# Minibinder variants against a Micromonospora phosphopantetheine-binding protein

The target is a phosphopantetheine-binding protein from Micromonospora, or possibly one domain of it. Its site is a largely helical surface with adjoining loops, mixing nonpolar and charged side chains.

Target sequence: MSQPATSSTPAASDPLLEVIGEAVHAVVPEVDPADVTADRTLAELGCNSVDRAEVMVAVMGDLGITVHPSEFSRDLSIRSLIALLRKYE

Starting minibinder, 94 residues: RSFFERVLSALEKLARILENKRRRALKSSPIAREIFIVYFEEELRALLEDSGDDDEEEKRRLYDEASRLFVEALRSDRPAESLREVIEELRRRY

Here is the predicted structure of the unmutated complex.
């Protein structure tokens, strides 16, 4: 795949990232979905622990999956969250 | 704000989330309740670690009681209502 990932737009291209971005924006309206990138954590985006739980529940509902709580971590990066969710796609 | 007031504020936020009609059935599922338990325990622990101006034994006692009570509430038949009862009980005691 030689197609360069040039940044003509900052918008997310991963469908999982878009789902997460919409969930984060719904829980914390101040967060721009474009700022929800794989290298960040929900805490860095302004989600406290309860917000993060609400985001996780929203994402599971939107994707129709169930993820066991033992698979979550305190400071789950969005990259780690995407990797986790992909196991259930 | 005191540790007690911060604990109550956090419990109030959780209660409002569970009472919100958006995705209410999903948030009431057993797996969702366990997710809220895991994350809310993290919140309580962070609040305890952040507080520095109260009696450490009193803070630890409140933390232990609040932790036990909120878990019981989230695992009950009506978690939002049970959580409101926990909040009222803690206000009455402290």
């Amino acid at each position: 795949m030689s197609q360069p990932a040039t940044s003509s737009t900052p918008a997310a291209s991963d469908p999982l990232l878009e789902v997460i971005g919409e969930a984060v924006h719904a829980v914390v309206p101040e967060v721009d979905p474009a700022d929800v990138t794989a290298d960040r954590t929900l805490a860095e985006l302004g989600c406290n622990s309860v917000d993060r739980a609400e985001v996780m529940v929203a994402v599971m509902g939107d994707l129709g999956i169930t993820v066991h709580p033992s698979e979550f971590s305190r400071d789950l990066s969005i990259r780690s969250l995407i990797a986790l969710l992909r196991k259930y796609e | 704000r005191s540790f007690f007031e911060r604990v109550l504020s956090a419990l109030e936020k959780l209660a409002r989330i569970l009472e919100n009609k958006r995705r209410r059935a999903l948030k009431s599922s057993p797996i969702a309740r366990e997710i809220f338990i895991v994350y809310f325990e993290e919140e309580l622990r962070a609040l305890l670690e952040d507080s520095g101006d109260d009696d450490e034994e009193e803070k630890r006692r409140l933390y232990d009681e609040a932790s036990r009570l909120f878990v019981e509430a989230l695992r009950s038949d009506r978690p939002a209502e049970s959580l409101r009862e926990v909040i009222e009980e803690l206000r009455r005691r402290y």

All structures and outcomes are computed by comparing predicted interfaces, not measured. Each variant mutates the binder and is judged against the current lead, initially the starting design.

## 1. Positions 23 and 40

Per the model, glycine in place of Arg23 with lysine in place of Phe40 probably lowers affinity sharply. No reliable pose emerges. In the current lead, Arg23 forms a salt bridge with target Asp62, and Phe40 rests on target Val50. Either loss could matter.

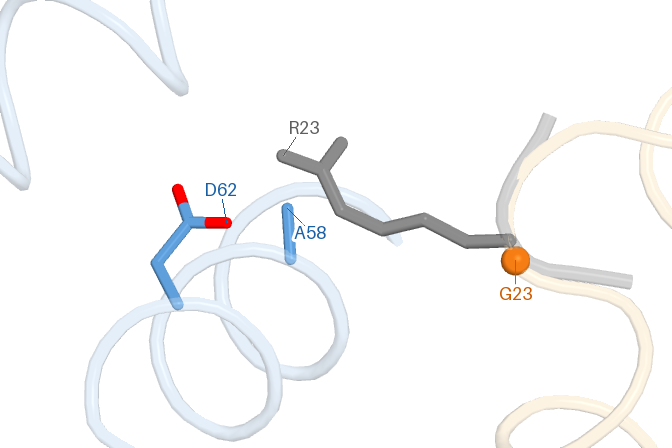
Glycine (orange) in place of Arg23 (gray), overlaid on the earlier pose, with target Ala58 and Asp62 (blue). Here and below, any dashes link polar atoms that lie close in one sampled model; some don't hold up in repeat predictions, and the text doesn't count them.

## 2. Positions 17 and 23

The predicted effect of lysine in place of Ile17 and isoleucine in place of Arg23 is to reduce binding greatly. The model cannot place this variant with confidence. Ile17 ordinarily lies against target Val50 and Glu54, where flexible lysine may pack poorly, but the Arg23 salt bridge disappears too.

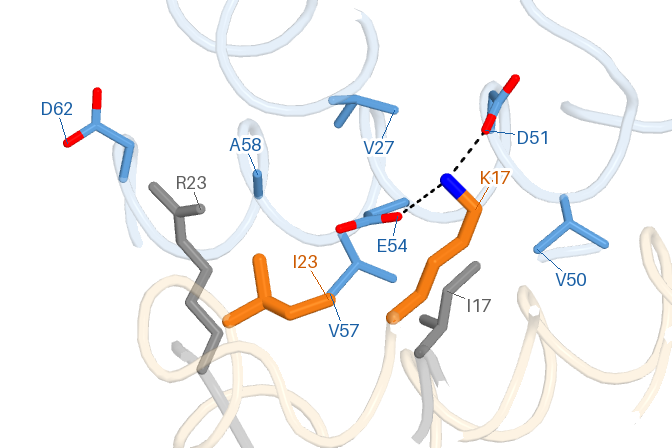
Lysine in place of Ile17 and isoleucine in place of Arg23, near target Val50, Glu54, Ala58 and Asp62.

## 3. Positions 31 and 39

With glutamine in place of Ile31 and aspartate in place of Tyr39, modelled binding strength seems far lower than for the current lead. The pose is again uncertain. Ile31 normally meets target Thr66 and Pro69, while Tyr39 covers target Ser49, Arg52, Ala53 and Phe72. More polar replacements plausibly sacrifice this packing.

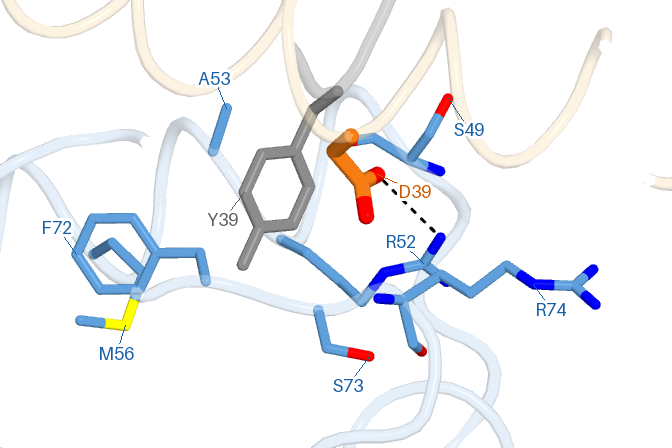
Aspartate in place of Tyr39, near target Ser49, Arg52, Ala53 and Phe72.

## 4. Positions 35 and 46

With tryptophan in place of Ile35 and aspartate in place of Ala46, affinity is estimated to be much higher than the current lead's. Trp35 keeps isoleucine's contacts with target Ala53, Met60, Pro69 and Phe72 and adds Met56, Val67 and His68. It also hydrogen-bonds to the target's Val67 backbone, which an isoleucine side chain cannot do.

Asp46 only grazes target Ser49, so filling this hydrophobic pocket is the likelier explanation, though neither mutation is tested alone. Both carry forward.

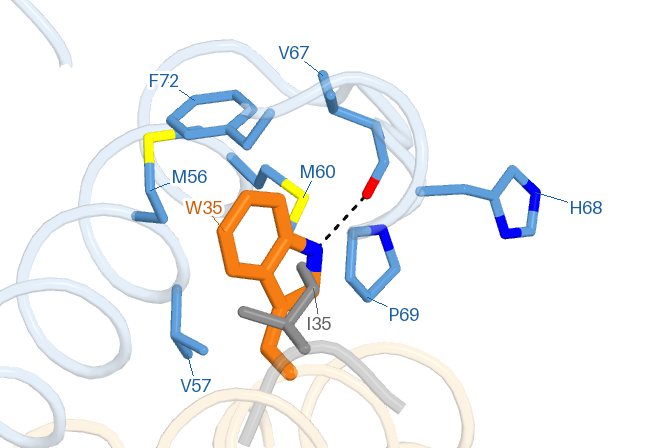
Tryptophan in place of Ile35, among target Met56, Met60, Val67, Pro69 and Phe72.

## 5. Positions 35 and 42

There is reason to expect that phenylalanine in place of Trp35 with lysine in place of Glu42 makes binding weaker. Phenylalanine keeps most pocket contacts but lacks the hydrogen-bond donor. Lysine forfeits salt bridges to target Arg52 and Arg74 and brings like charges together. Both may contribute.

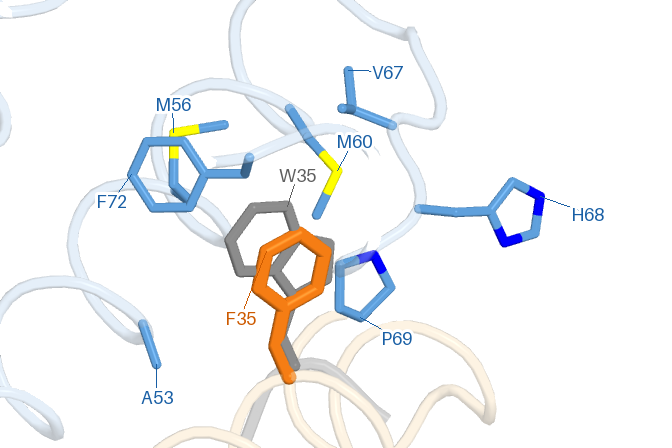
Phenylalanine in place of Trp35, among target Met56, Met60, Val67 and Phe72.

## 6. Positions 36 and 43

Per the model, tyrosine in place of Phe36 with aspartate in place of Glu43 probably lowers affinity substantially. Tyr36 still touches target Ala53, Glu54 and Val57, perhaps burying its hydroxyl at a cost. The shorter Asp43 hydrogen-bonds to target Ser49 instead of the Val50 backbone, and binder Glu42 loses its bridge to target Arg52.

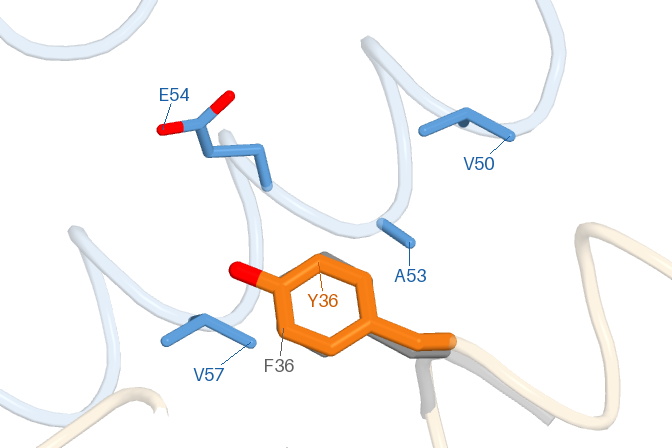
Tyrosine in place of Phe36, beside target Ala53, Glu54 and Val57.

## 7. Positions 26 and 34

The computed effect of phenylalanine in place of Leu26 and leucine in place of Glu34 is to improve binding. Phe26 retains target Val57 and Gly61 and reaches Met60, while Leu34 retains target Pro69 and adds His68. Broader nonpolar coverage may explain the gain. Both mutations join the current lead.

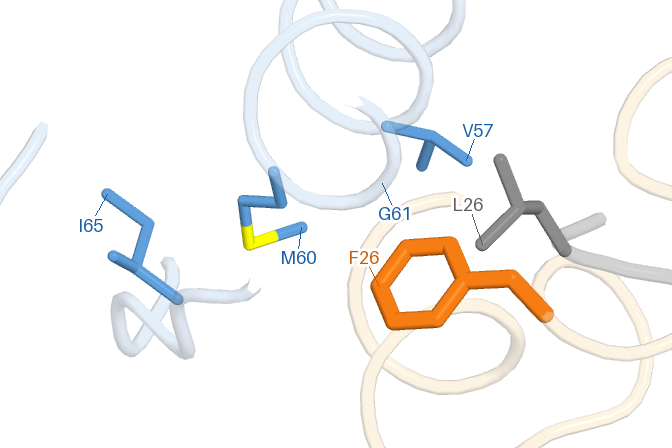
Phenylalanine in place of Leu26, beside target Val57, Met60 and Gly61.

## 8. Positions 17 and 42

With valine in place of Ile17 and alanine in place of Glu42, predicted binding strength seems lower than for the current lead. Val17 preserves the contact with target Glu54. Ala42 merely brushes target Ser49 and cannot pair with Arg52 or Arg74, making the missing acid the likelier cause.

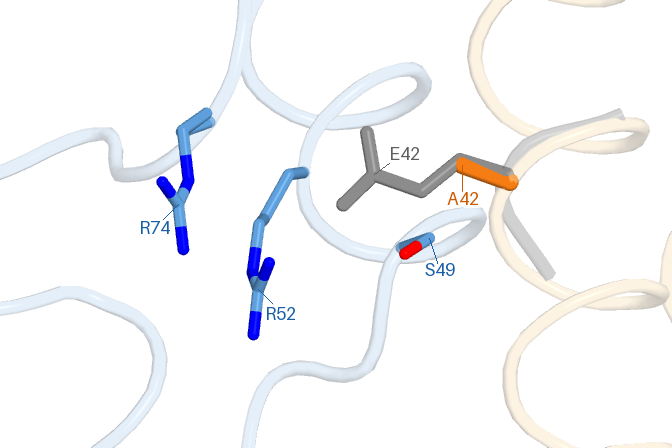
Alanine in place of Glu42, near target Ser49, Arg52 and Arg74.

## 9. Positions 34 and 38

With valine in place of Leu34 and arginine in place of Val38, estimated affinity is far below the current lead's. Both positions still touch target Pro69, but Val34 no longer reaches His68. Hydrogen bonds from binder Tyr39 and Asp46 to the target also vanish. These modest shifts do not clearly explain so large a drop.

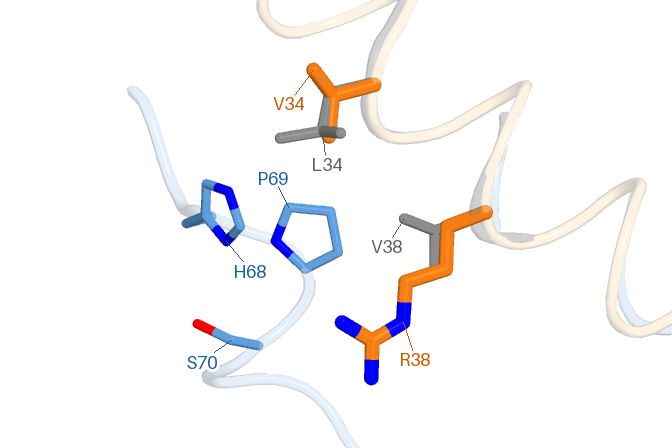
Valine in place of Leu34 and arginine in place of Val38, near target His68 and Pro69.

## 10. Positions 42 and 46

Methionine in place of Glu42 with asparagine in place of Asp46 is expected to weaken binding. Both neutral replacements still contact target Ser49 and Arg74, but the salt bridges to Arg52 and Arg74 are gone. This basic patch appears to prefer negative charge to contact alone.

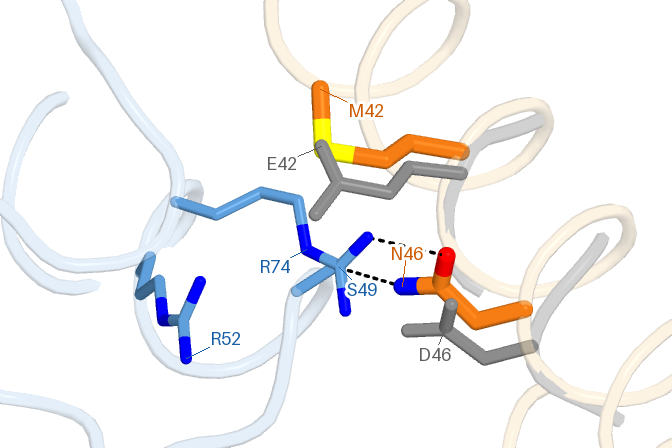
Methionine in place of Glu42 and asparagine in place of Asp46, near target Ser49, Arg52 and Arg74.

## 11. Positions 31 and 42

Per the model, glutamate in place of Ile31 with methionine in place of Glu42 probably lowers affinity steeply. Met42 again gives up both salt bridges. Glu31 still meets target Thr66, but the larger drop than in variant 10 suggests that charge is poorly tolerated at this packing position.

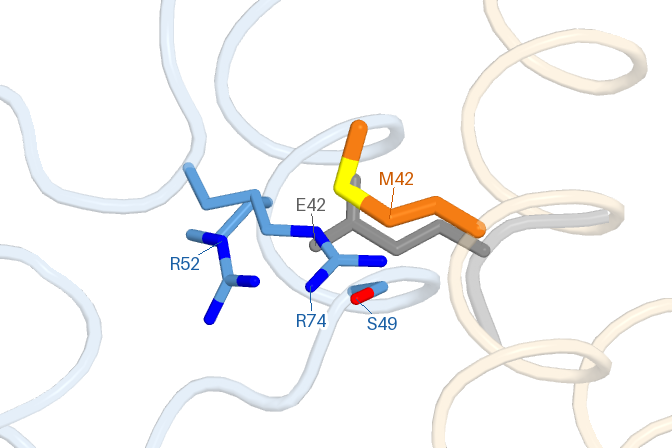
Methionine in place of Glu42, near target Ser49, Arg52 and Arg74.

## 12. Positions 13 and 43

The modelled effect of arginine in place of Lys13 and lysine in place of Glu43 is to reduce binding. Arg13 preserves the salt bridge to target Asp51. Lys43 loses contact with target Asn48, and binder Glu42 and Asp46 lose hydrogen bonds to target Ser49, so a disturbed polar network may be responsible.

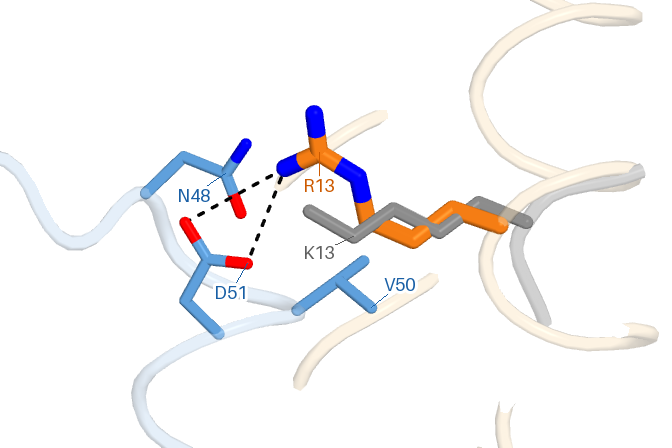
Arginine in place of Lys13, near target Val50 and Asp51.

## 13. Positions 39 and 43

With glycine in place of Tyr39 and arginine in place of Glu43, computed binding strength seems higher than for the current lead. Tyrosine's contacts with target Ala53 and Phe72 disappear, yet both new residues hydrogen-bond through their backbones to target Ser49, and Arg43 keeps touching target Asn48 and Val50.

Binder Lys13 also gains a salt bridge to target Glu54. Removing the bulky ring may let the binder settle differently, although the mutations' shares are unknown. Both carry forward.

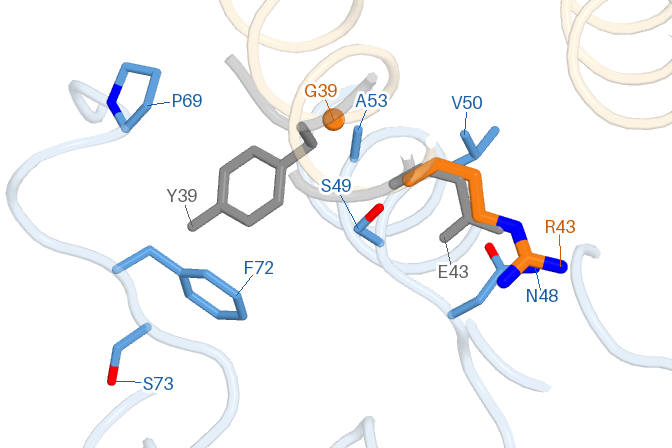
Glycine in place of Tyr39 and arginine in place of Glu43, near target Asn48, Ser49, Val50 and Phe72.

## 14. Positions 13 and 34

With arginine in place of Lys13 and glutamate in place of Leu34, affinity is estimated to be close to the current lead's. Arg13 maintains the bridges to target Asp51 and Glu54. Glu34 keeps target Pro69 but loses His68, which binder Ile31 picks up, perhaps compensating. Neither mutation is retained.

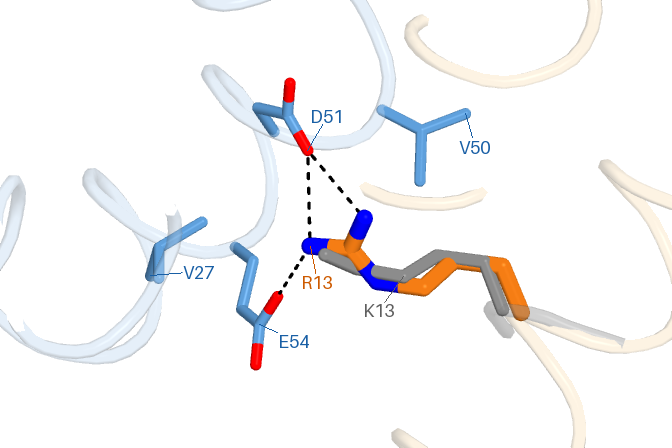
Arginine in place of Lys13, near target Asp51 and Glu54.

## 15. Positions 23 and 63

There is reason to expect that methionine in place of Arg23 with alanine in place of Tyr63 leaves binding essentially unchanged. Met23 trades target Ala58 and Asp62 for packing against Val57, and binder position 63 makes no stable contact either way. The Asp62 salt bridge thus looks replaceable, shifting suspicion in variants 1 and 2 toward the accompanying lysines. The current lead stays.

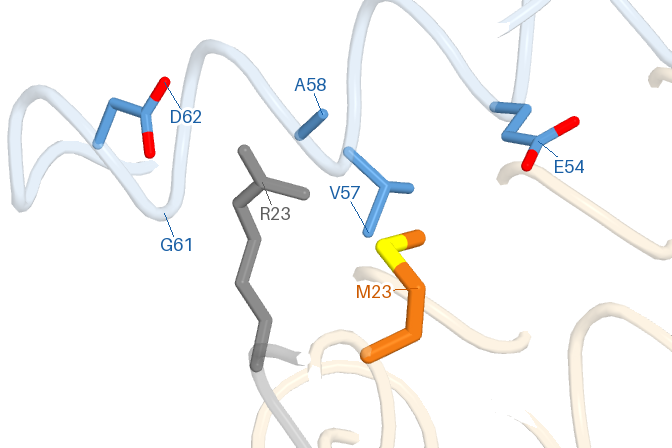
Methionine in place of Arg23, near target Val57, Ala58 and Asp62.

## 16. Positions 13 and 26

Per the model, tyrosine in place of Lys13 with glutamine in place of Phe26 probably lowers affinity severely. No dependable pose results. The variant removes both the charge facing target Asp51 and Glu54 and the ring covering target Val57, Met60 and Gly61, and either could be decisive.

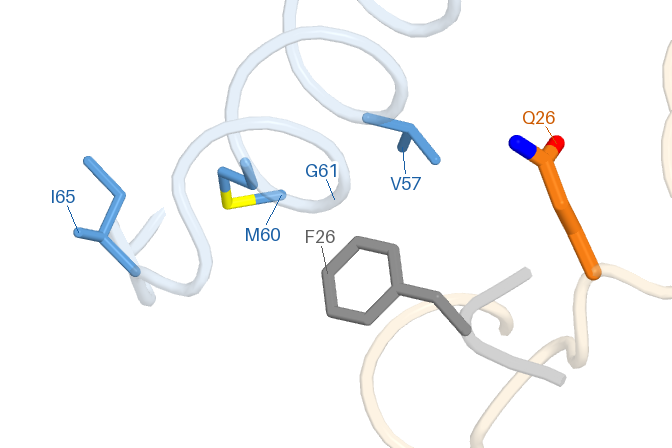
Glutamine in place of Phe26, overlaid on the earlier pose, with target Val57, Met60 and Gly61.

## Final design

Variant 13 is the best overall, with predicted binding far stronger than the starting design's. Its mutations give the binder Phe26, Leu34, Trp35, Gly39, Arg43 and Asp46.

Final sequence: RSFFERVLSALEKLARILENKRRRAFKSSPIARLWFIVGFEERLRDLLEDSGDDDEEEKRRLYDEASRLFVEALRSDRPAESLREVIEELRRRY

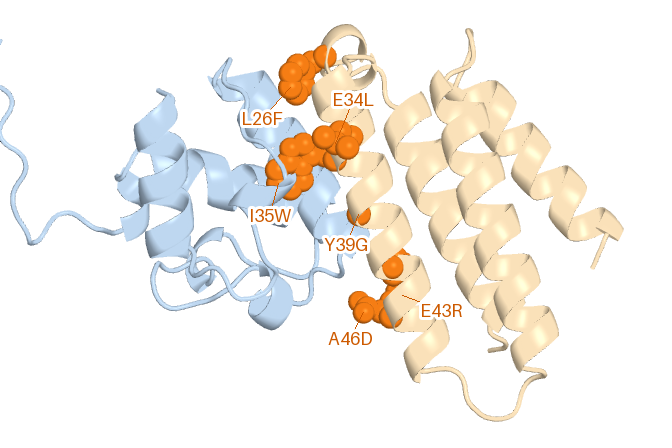
The final complex, with the target pale blue, the binder pale orange and side chains that differ from the start as orange spheres.

## What this target wants

The predictions favor a hydrophobic center. Tryptophan at binder position 35 fills the pocket around target Met56, Met60 and Phe72 while bonding to the Val67 backbone. Binder Phe26, Ile31 and Phe36 supply the surrounding nonpolar packing, and position 34 appears more permissive.

They also favor complementary charges at the edges: acids at binder positions 42 and 46 for the target's Arg52 and Arg74 patch, and lysine or arginine at binder position 13 for target Asp51 and Glu54. Near target Ser49, binder Gly39 and Arg43 are favored as a pair.

Since mutations come in pairs, individual preferences remain inferences. The predictions argue against shrinking binder Trp35, neutralizing or reversing Glu42, and putting polar or charged side chains at binder positions 17, 26, 31, 38 or 40.